Client: The site on UPF0102 protein HMPREF0378_0402, from Eubacteriales Family XIII. Incertae Sedis, poses a mixed chemical problem: an exposed strand edge needs hydrogen bonds, while the neighbouring helix presents methionines and tyrosines among charged groups.

The target sequence is: MKDKKLLGYYGEEMAAGMLYAQGYEILERNFRCKFGEADIICKNSKELFVVEVKTRTSMRYGRPAENVGSNKQNKLKKIGRFYILSNKINNLSIRFQVVEILIRQNYFCF

The starting minibinder, 85 residues long, is: MKIKAITAELDITEKDGRLRIDIYINNDDPELAIKALKFFAKRIAKRLKKKKLKVEFYIYFPGGRIPFIIDEKGNIEIKIKVYKR

In silico complex, binder last:
Amino acid sequence: MKDKKLLGYYGEEMAAGMLYAQGYEILERNFRCKFGEADIICKNSKELFVVEVKTRTSMRYGRPAENVGSNKQNKLKKIGRFYILSNKINNLSIRFQVVEILIRQNYFCF
Amino acid sequence: MKIKAITAELDITEKDGRLRIDIYINNDDPELAIKALKFFAKRIAKRLKKKKLKVEFYIYFPGGRIPFIIDEKGNIEIKIKVYKR
């Protein structure tokens, strides 16, 4: 059994830290709207990013999440558009990004 | 268009009210790693404040590690051997 909620939290916080360190402003965490959910919404001066965080708990197998299906990309763009309109933000292009975090599960053996 | 994944490895140990997080970043920019981890550490400390959990962080990148210590009040003490390029 994994504490999936806690591992997801650590993954999302690390992802946010990496985005912050690269110069992005974190606008939202765990954003929900009628079009779905986004783990992180952040921006720089030109672009708004709708970010999916993938947290893995195994080192055995798994590809980096370099590809996201076109249907999911379109859903994430709708979320970004909704966020921009709802917050009256102008002059930002909408992009999506995946951040992948690997977390080892051995920390609870004791 | 491809979106490059950003990866980090966290090894999390919890024992006797202490949380130790060893963080391995596959990145040779230690300034970016330190900035990311300060952000991460502050938010973890804020969440764990009510739990009276002491948190220690160790950051590993090529050539070194950087220990962070966060006390119960969220104060950060960094005991550093800095990565050299």

Consultant: Its first strand pairs with that edge, and its helix lies against the target's. All structures and binding effects here are computed, not measured, and may be mistaken. Each step alters the template, the best binder so far.

Client: The binder's helix residue K35 rests against the target's Y20 and A21. Does K35F disrupt association?

Consultant: Yes, predicted association is disrupted, and no reliable pose emerges. Lysine's flexible chain may suit this spot better than a rigid ring.

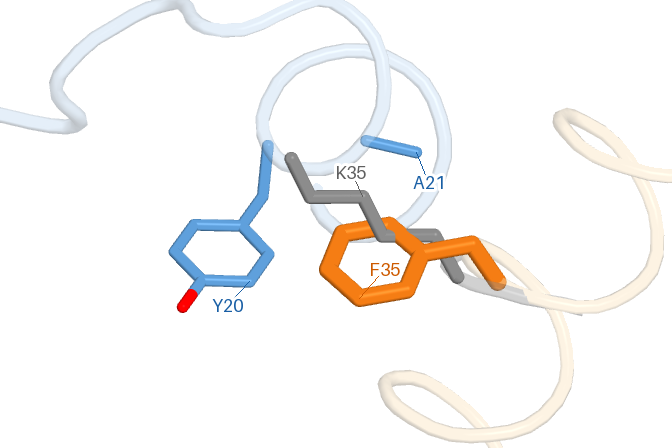
K35F beside Y20 and A21, with the old side chain gray, the new one orange and target residues blue. In every panel, a dashed line is a polar contact in that particular model; only those that persist from model to model count as bonds in the text.

Client: Characterise the effect of K2Y, at a binder loop position without lasting target contact.

Consultant: Neutral: predicted binding is essentially unaltered. Tyrosine only grazes the target's R95, probably too lightly to matter.

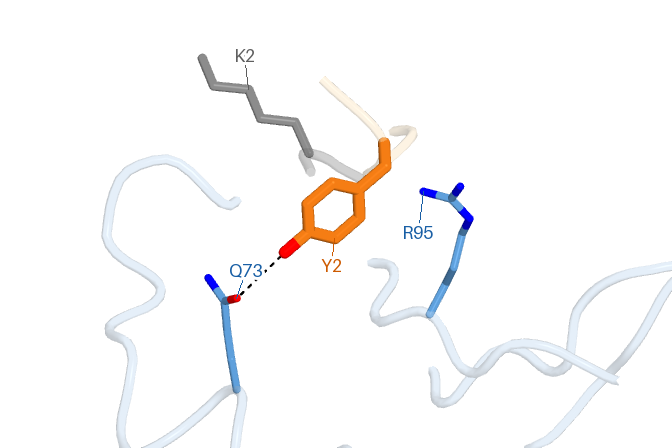
K2Y with target Q73 and R95, the old binder overlaid on the new pose.

Client: The binder's helix residue A36 touches target G17 and M18. Is binding preserved with A36L?

Consultant: Preserved and improved, the prediction says. Leucine keeps those partners and reaches the target's M14, as does binder A8. It likely fills hydrophobic space beside the glycine, which has no side chain. This becomes the template.

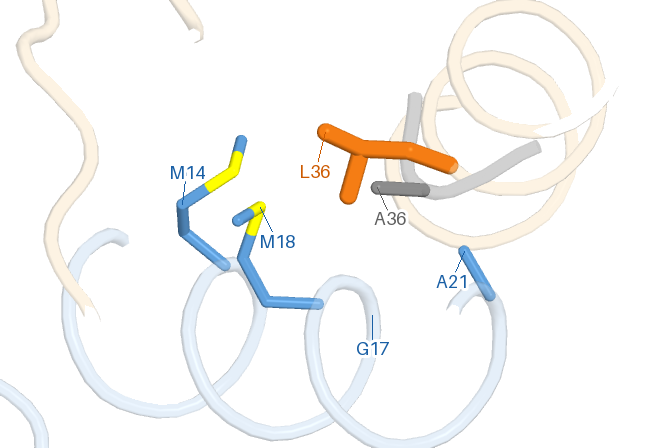
A36L with target M14, G17, M18 and A21.

Client: Further along that helix, R47 lies against target Y9. Does R47Y disrupt association?

Consultant: Yes, predicted association is severely disrupted, with no dependable pose. Arginine can lay its long, charged side chain across an aromatic ring, which tyrosine perhaps cannot mimic here.

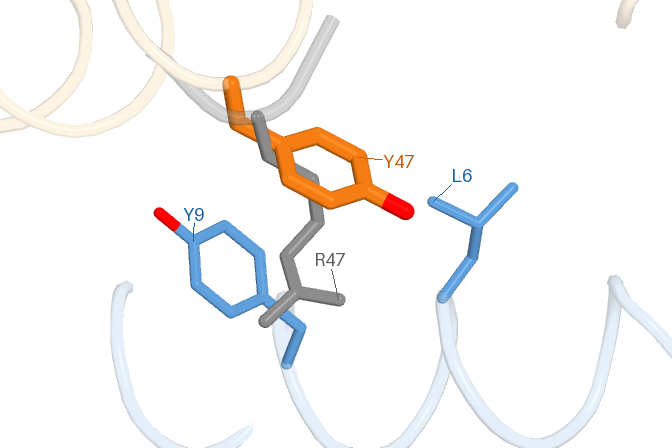
R47Y near target L6 and Y9.

Client: Characterise I6N+E14R+N27I. Loop residue I6 touches target M18 and V99 and bonds to the V98 and E100 backbone. Strand residue E14 brushes target N106 and F108; loop residue N27 brushes M18 and Q22.

Consultant: Favourable: predicted binding improves, giving a new template. N6 keeps only the E100 bond, R14 grazes N106 and C109, and I27 loses contact. Binder A5 gains a hydrogen bond to target Q22, but these mixed shifts don't clearly explain the gain.

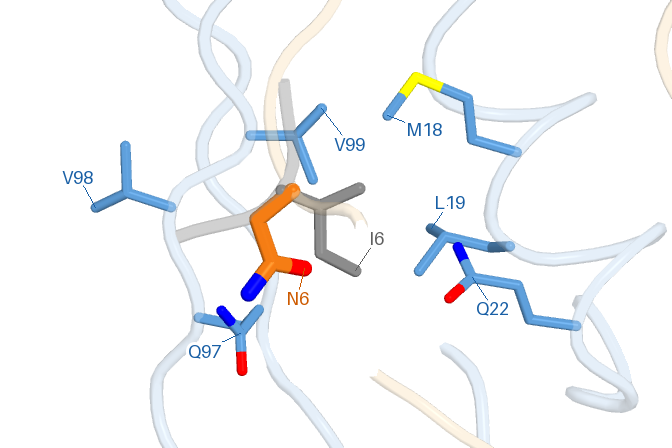
I6N with target M18, Q22, V98 and V99.

Client: On the binder's strand, E9 touches target L102 and salt-bridges R104, while L10 contacts M14 and I103 and pairs with the target strand. Helix residue L48 skims target Y10. Is binding preserved with E9D+L10F+L48F?

Consultant: No, predicted binding is greatly reduced, without a credible pose. Phenylalanine at 10 might crowd the paired strands, though any of the changes could be responsible.

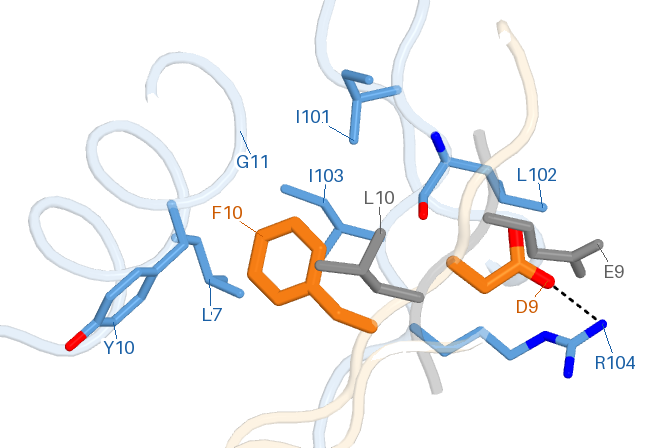
L10F and E9D near target I101, L102, I103 and R104.

Client: The binder's helix residue R43 hydrogen-bonds to target Y9 and salt-bridges E13. Does R43K disrupt association?

Consultant: Yes, modelled association is disrupted. Lysine retains the Y9 bond and still touches E13, but the salt bridge disappears. Arginine's reach and broad charged tip apparently matter beyond charge alone.

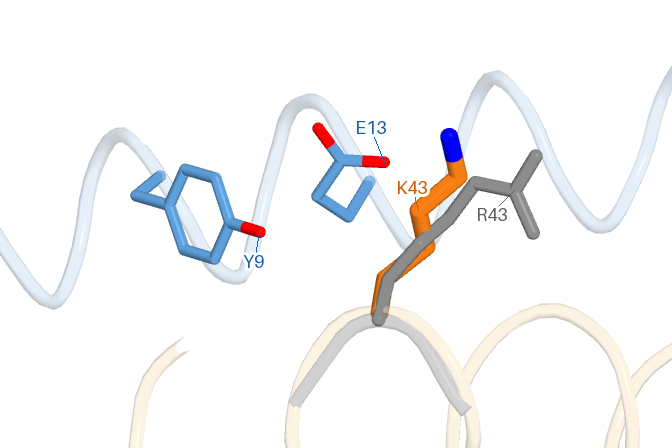
R43K with target Y9 and E13.

Client: Characterise I3L+E9I+D11I. Loop residue I3 touches target Y24; on the strand, E9 and D11 both salt-bridge target R104.

Consultant: Neutral: computed binding hardly moves. L3 adds target L19 and Q22, I9 rests on L102, and I11 grazes R104 and N106. The added packing may offset the lost salt bridges.

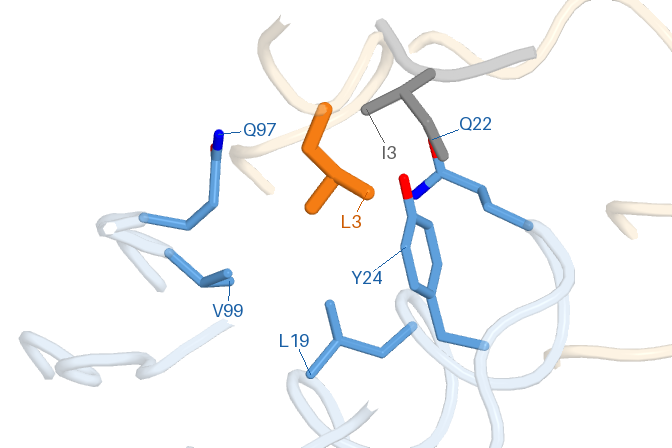
I3L with target L19, Q22 and Y24, the old binder overlaid on the new pose.

Client: Strand residue I12 contacts target Y10 and I103, I25 on the next strand has no stable partner, and helix residue F39 covers target A16, G17 and Y20. Is binding preserved with I12Y+I25M+F39W?

Consultant: No, predicted binding falls sharply. Y12 keeps its backbone bonds but shifts to target D3, L7 and Q105. W39 adds a hydrogen bond to E13's backbone, and M25 stays uninvolved. Losing the Y10 and I103 packing is a plausible, unisolated cause.

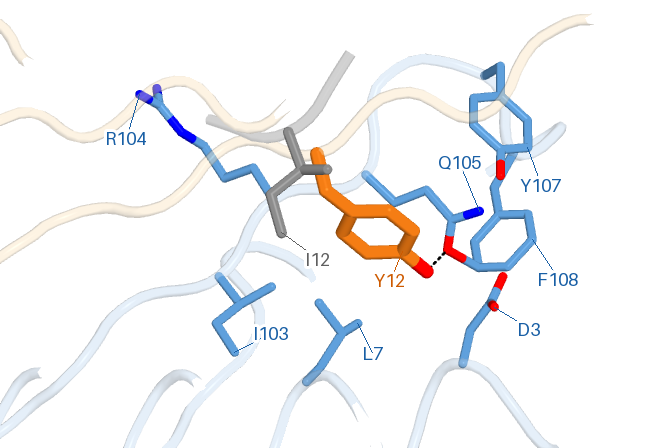
I12Y with target D3, L7, I103 and Q105.

Client: Loop residue A5 hydrogen-bonds to target Q22. In the helix, L32 skims target A21, and I44 touches Y9 and Y10. Does A5P+L32V+I44V disrupt association?

Consultant: No, predicted association is about the same. P5 loses the bond, V32 settles against A21 and Q22, and V44 keeps only Y10. Small gains and losses seem to cancel, and the template stays.

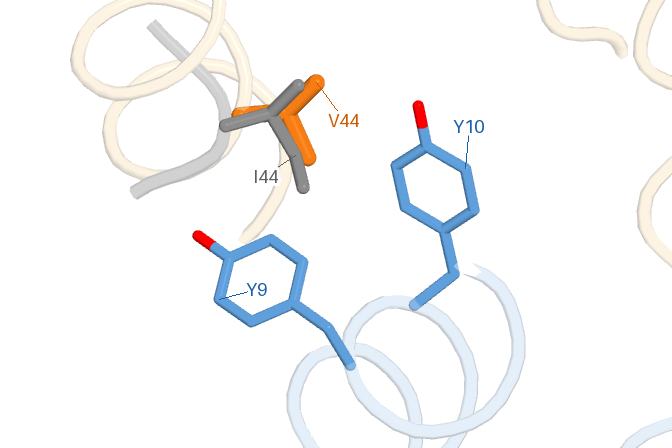
I44V beside target Y9 and Y10.

Client: Characterise A5S+A8L+F40H. Besides A5's bond, this involves strand residue A8, against target M14 and M18, and helix residue F40, against target Y10, E13 and M14.

Consultant: Strongly unfavourable: predicted binding suffers, and no trustworthy pose remains. Leucine could overfill a tight space, or histidine could be too polar for its surroundings.

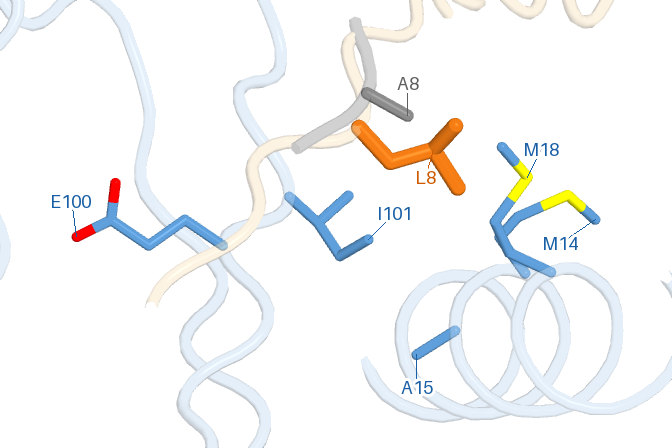
A8L with target M14, M18, E100 and I101.

Client: Is binding preserved with K2L, at the loop position lacking a steady partner?

Consultant: Yes, essentially preserved in the prediction. Leucine finds no partner either, suggesting this position contributes little.

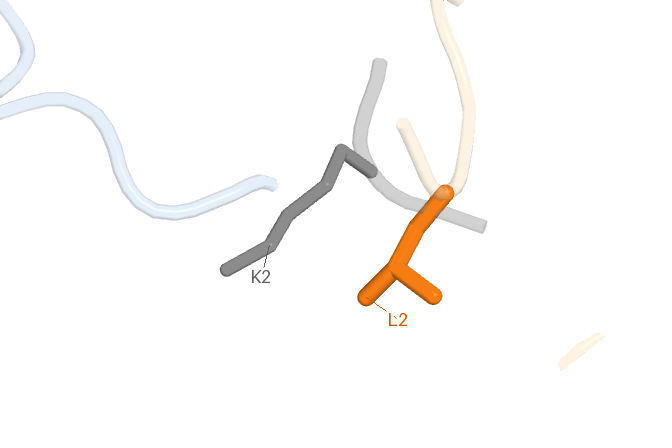
K2L, with no target residue near enough to draw.

Client: Does I12A+L19I+F39I disrupt association? I12 and F39 still sit against the target's helix, while L19, on the second strand, has no regular contact.

Consultant: Yes, predicted association is badly disrupted, with no convincing pose. Shrinking both interface residues probably leaves gaps, though their shares can't be separated.

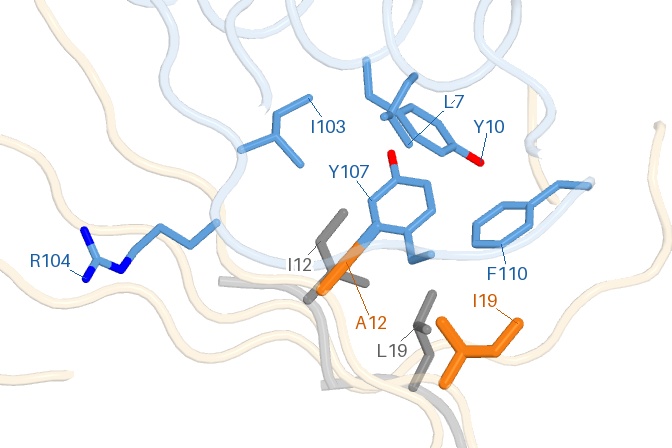
I12A and L19I with target L7, Y10, I103 and F110.

Client: Characterise E9I+K54I+P67T. E9 touches target L102 and salt-bridges R104; K54 and P67, on other binder strands, make no sustained target contact.

Consultant: Favourable: predicted binding improves, and this becomes the template. I9 lies against L102 and R104, binder L10 gains target I101, and I54 and T67 remain uninvolved. Branched isoleucine suits strands, but E9I also featured in a neutral step, so it can't take sole credit.

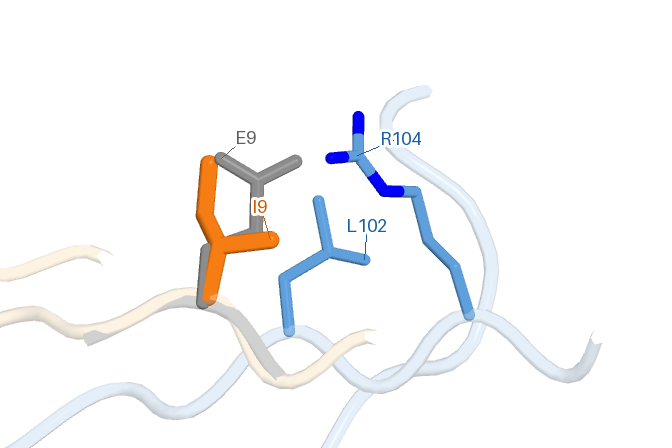
E9I with target L102 and R104.

Client: Binder M1 brushes target N44, E47, F49 and R95, A8 touches M18, and L32 skims A21. Is binding preserved with M1K+A8T+L32V?

Consultant: No, predicted binding drops steeply. K1 loses contact, V32 touches A21, and T8 keeps its backbone bonds but trades M18 for M14. Binder A5 loses target Q22, and F40 loses Y10. Threonine's bulk may displace the binder, though it isn't tested alone.

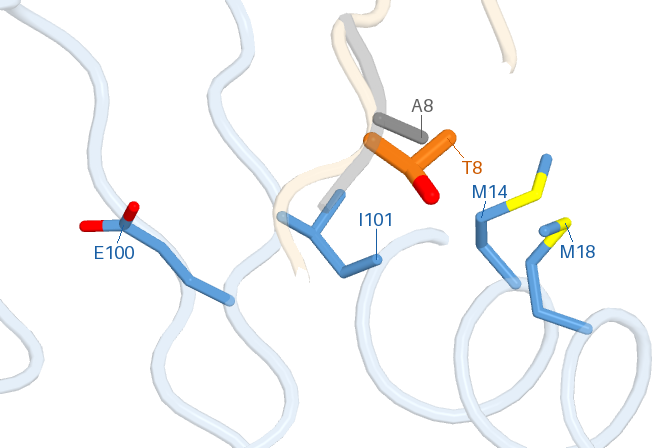
A8T with target M14, M18, E100 and I101.

Client: Strand residue K15 just reaches target C109. Does K15S disrupt association?

Consultant: No, modelled association is practically unaffected. Binder S15 and D16 meet target F110, while R43 and R47 lose some packing, perhaps an even exchange.

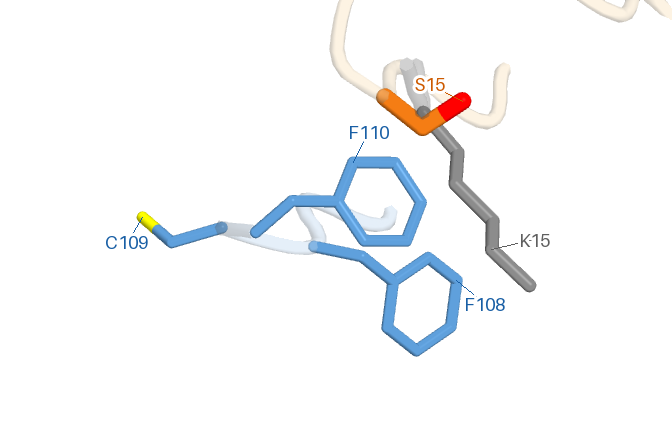
K15S near target F108, C109 and F110.

Client: Characterise I3N+A8L+T13I. Loop residue I3 now nestles among target L19, Y24, F49 and Q97; on the strand, A8 touches M18 and T13 touches N106.

Consultant: Strongly unfavourable: predicted binding suffers, with no reliable pose. Asparagine poorly matches that largely hydrophobic patch, and position 8 is again enlarged; either could explain it.

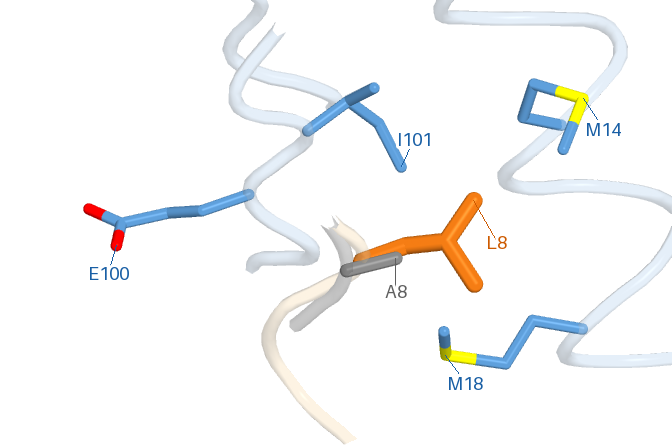
A8L beside target M14, M18, E100 and I101.

Client: Which design comes out best overall?

Consultant: The one combining A36L, I6N+E14R+N27I and E9I+K54I+P67T. Its predicted binding is far better than the start's, with a confidently modelled interface.

Its sequence is: MKIKANTAILDITRKDGRLRIDIYINIDDPELAIKLLKFFAKRIAKRLKKKKLIVEFYIYFPGGRITFIIDEKGNIEIKIKVYKR

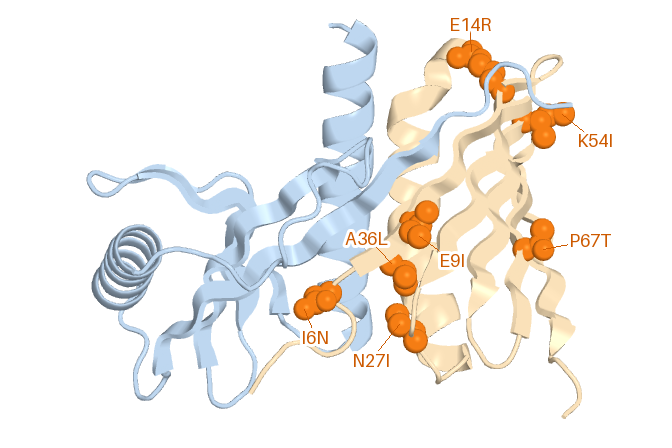
The final complex, target pale blue and binder pale orange, with side chains that differ from the start as orange spheres.

Client: So what does this target want?

Consultant: The predictions favor a binder strand whose positions 6, 8, 10 and 12 pair with the target backbone from E100 to N106, with alanine at 8 and aliphatic side chains at 10 and 12. Position 9 can be hydrophobic, giving up its salt bridge, and a hydrophobic residue at 3 suits the patch around target Y24.

On the binder's helix, they favor leucine at 36 against the target's methionines, phenylalanines at 39 and 40, and arginine at 43 for target E13. They disfavor lysine at 43 and the aromatics tried in place of K35 and R47. Enlarging position 8 or replacing I12, F39 or F40 also looks risky, though that evidence comes only from combined changes. Positions 2 and 15 appear tolerant.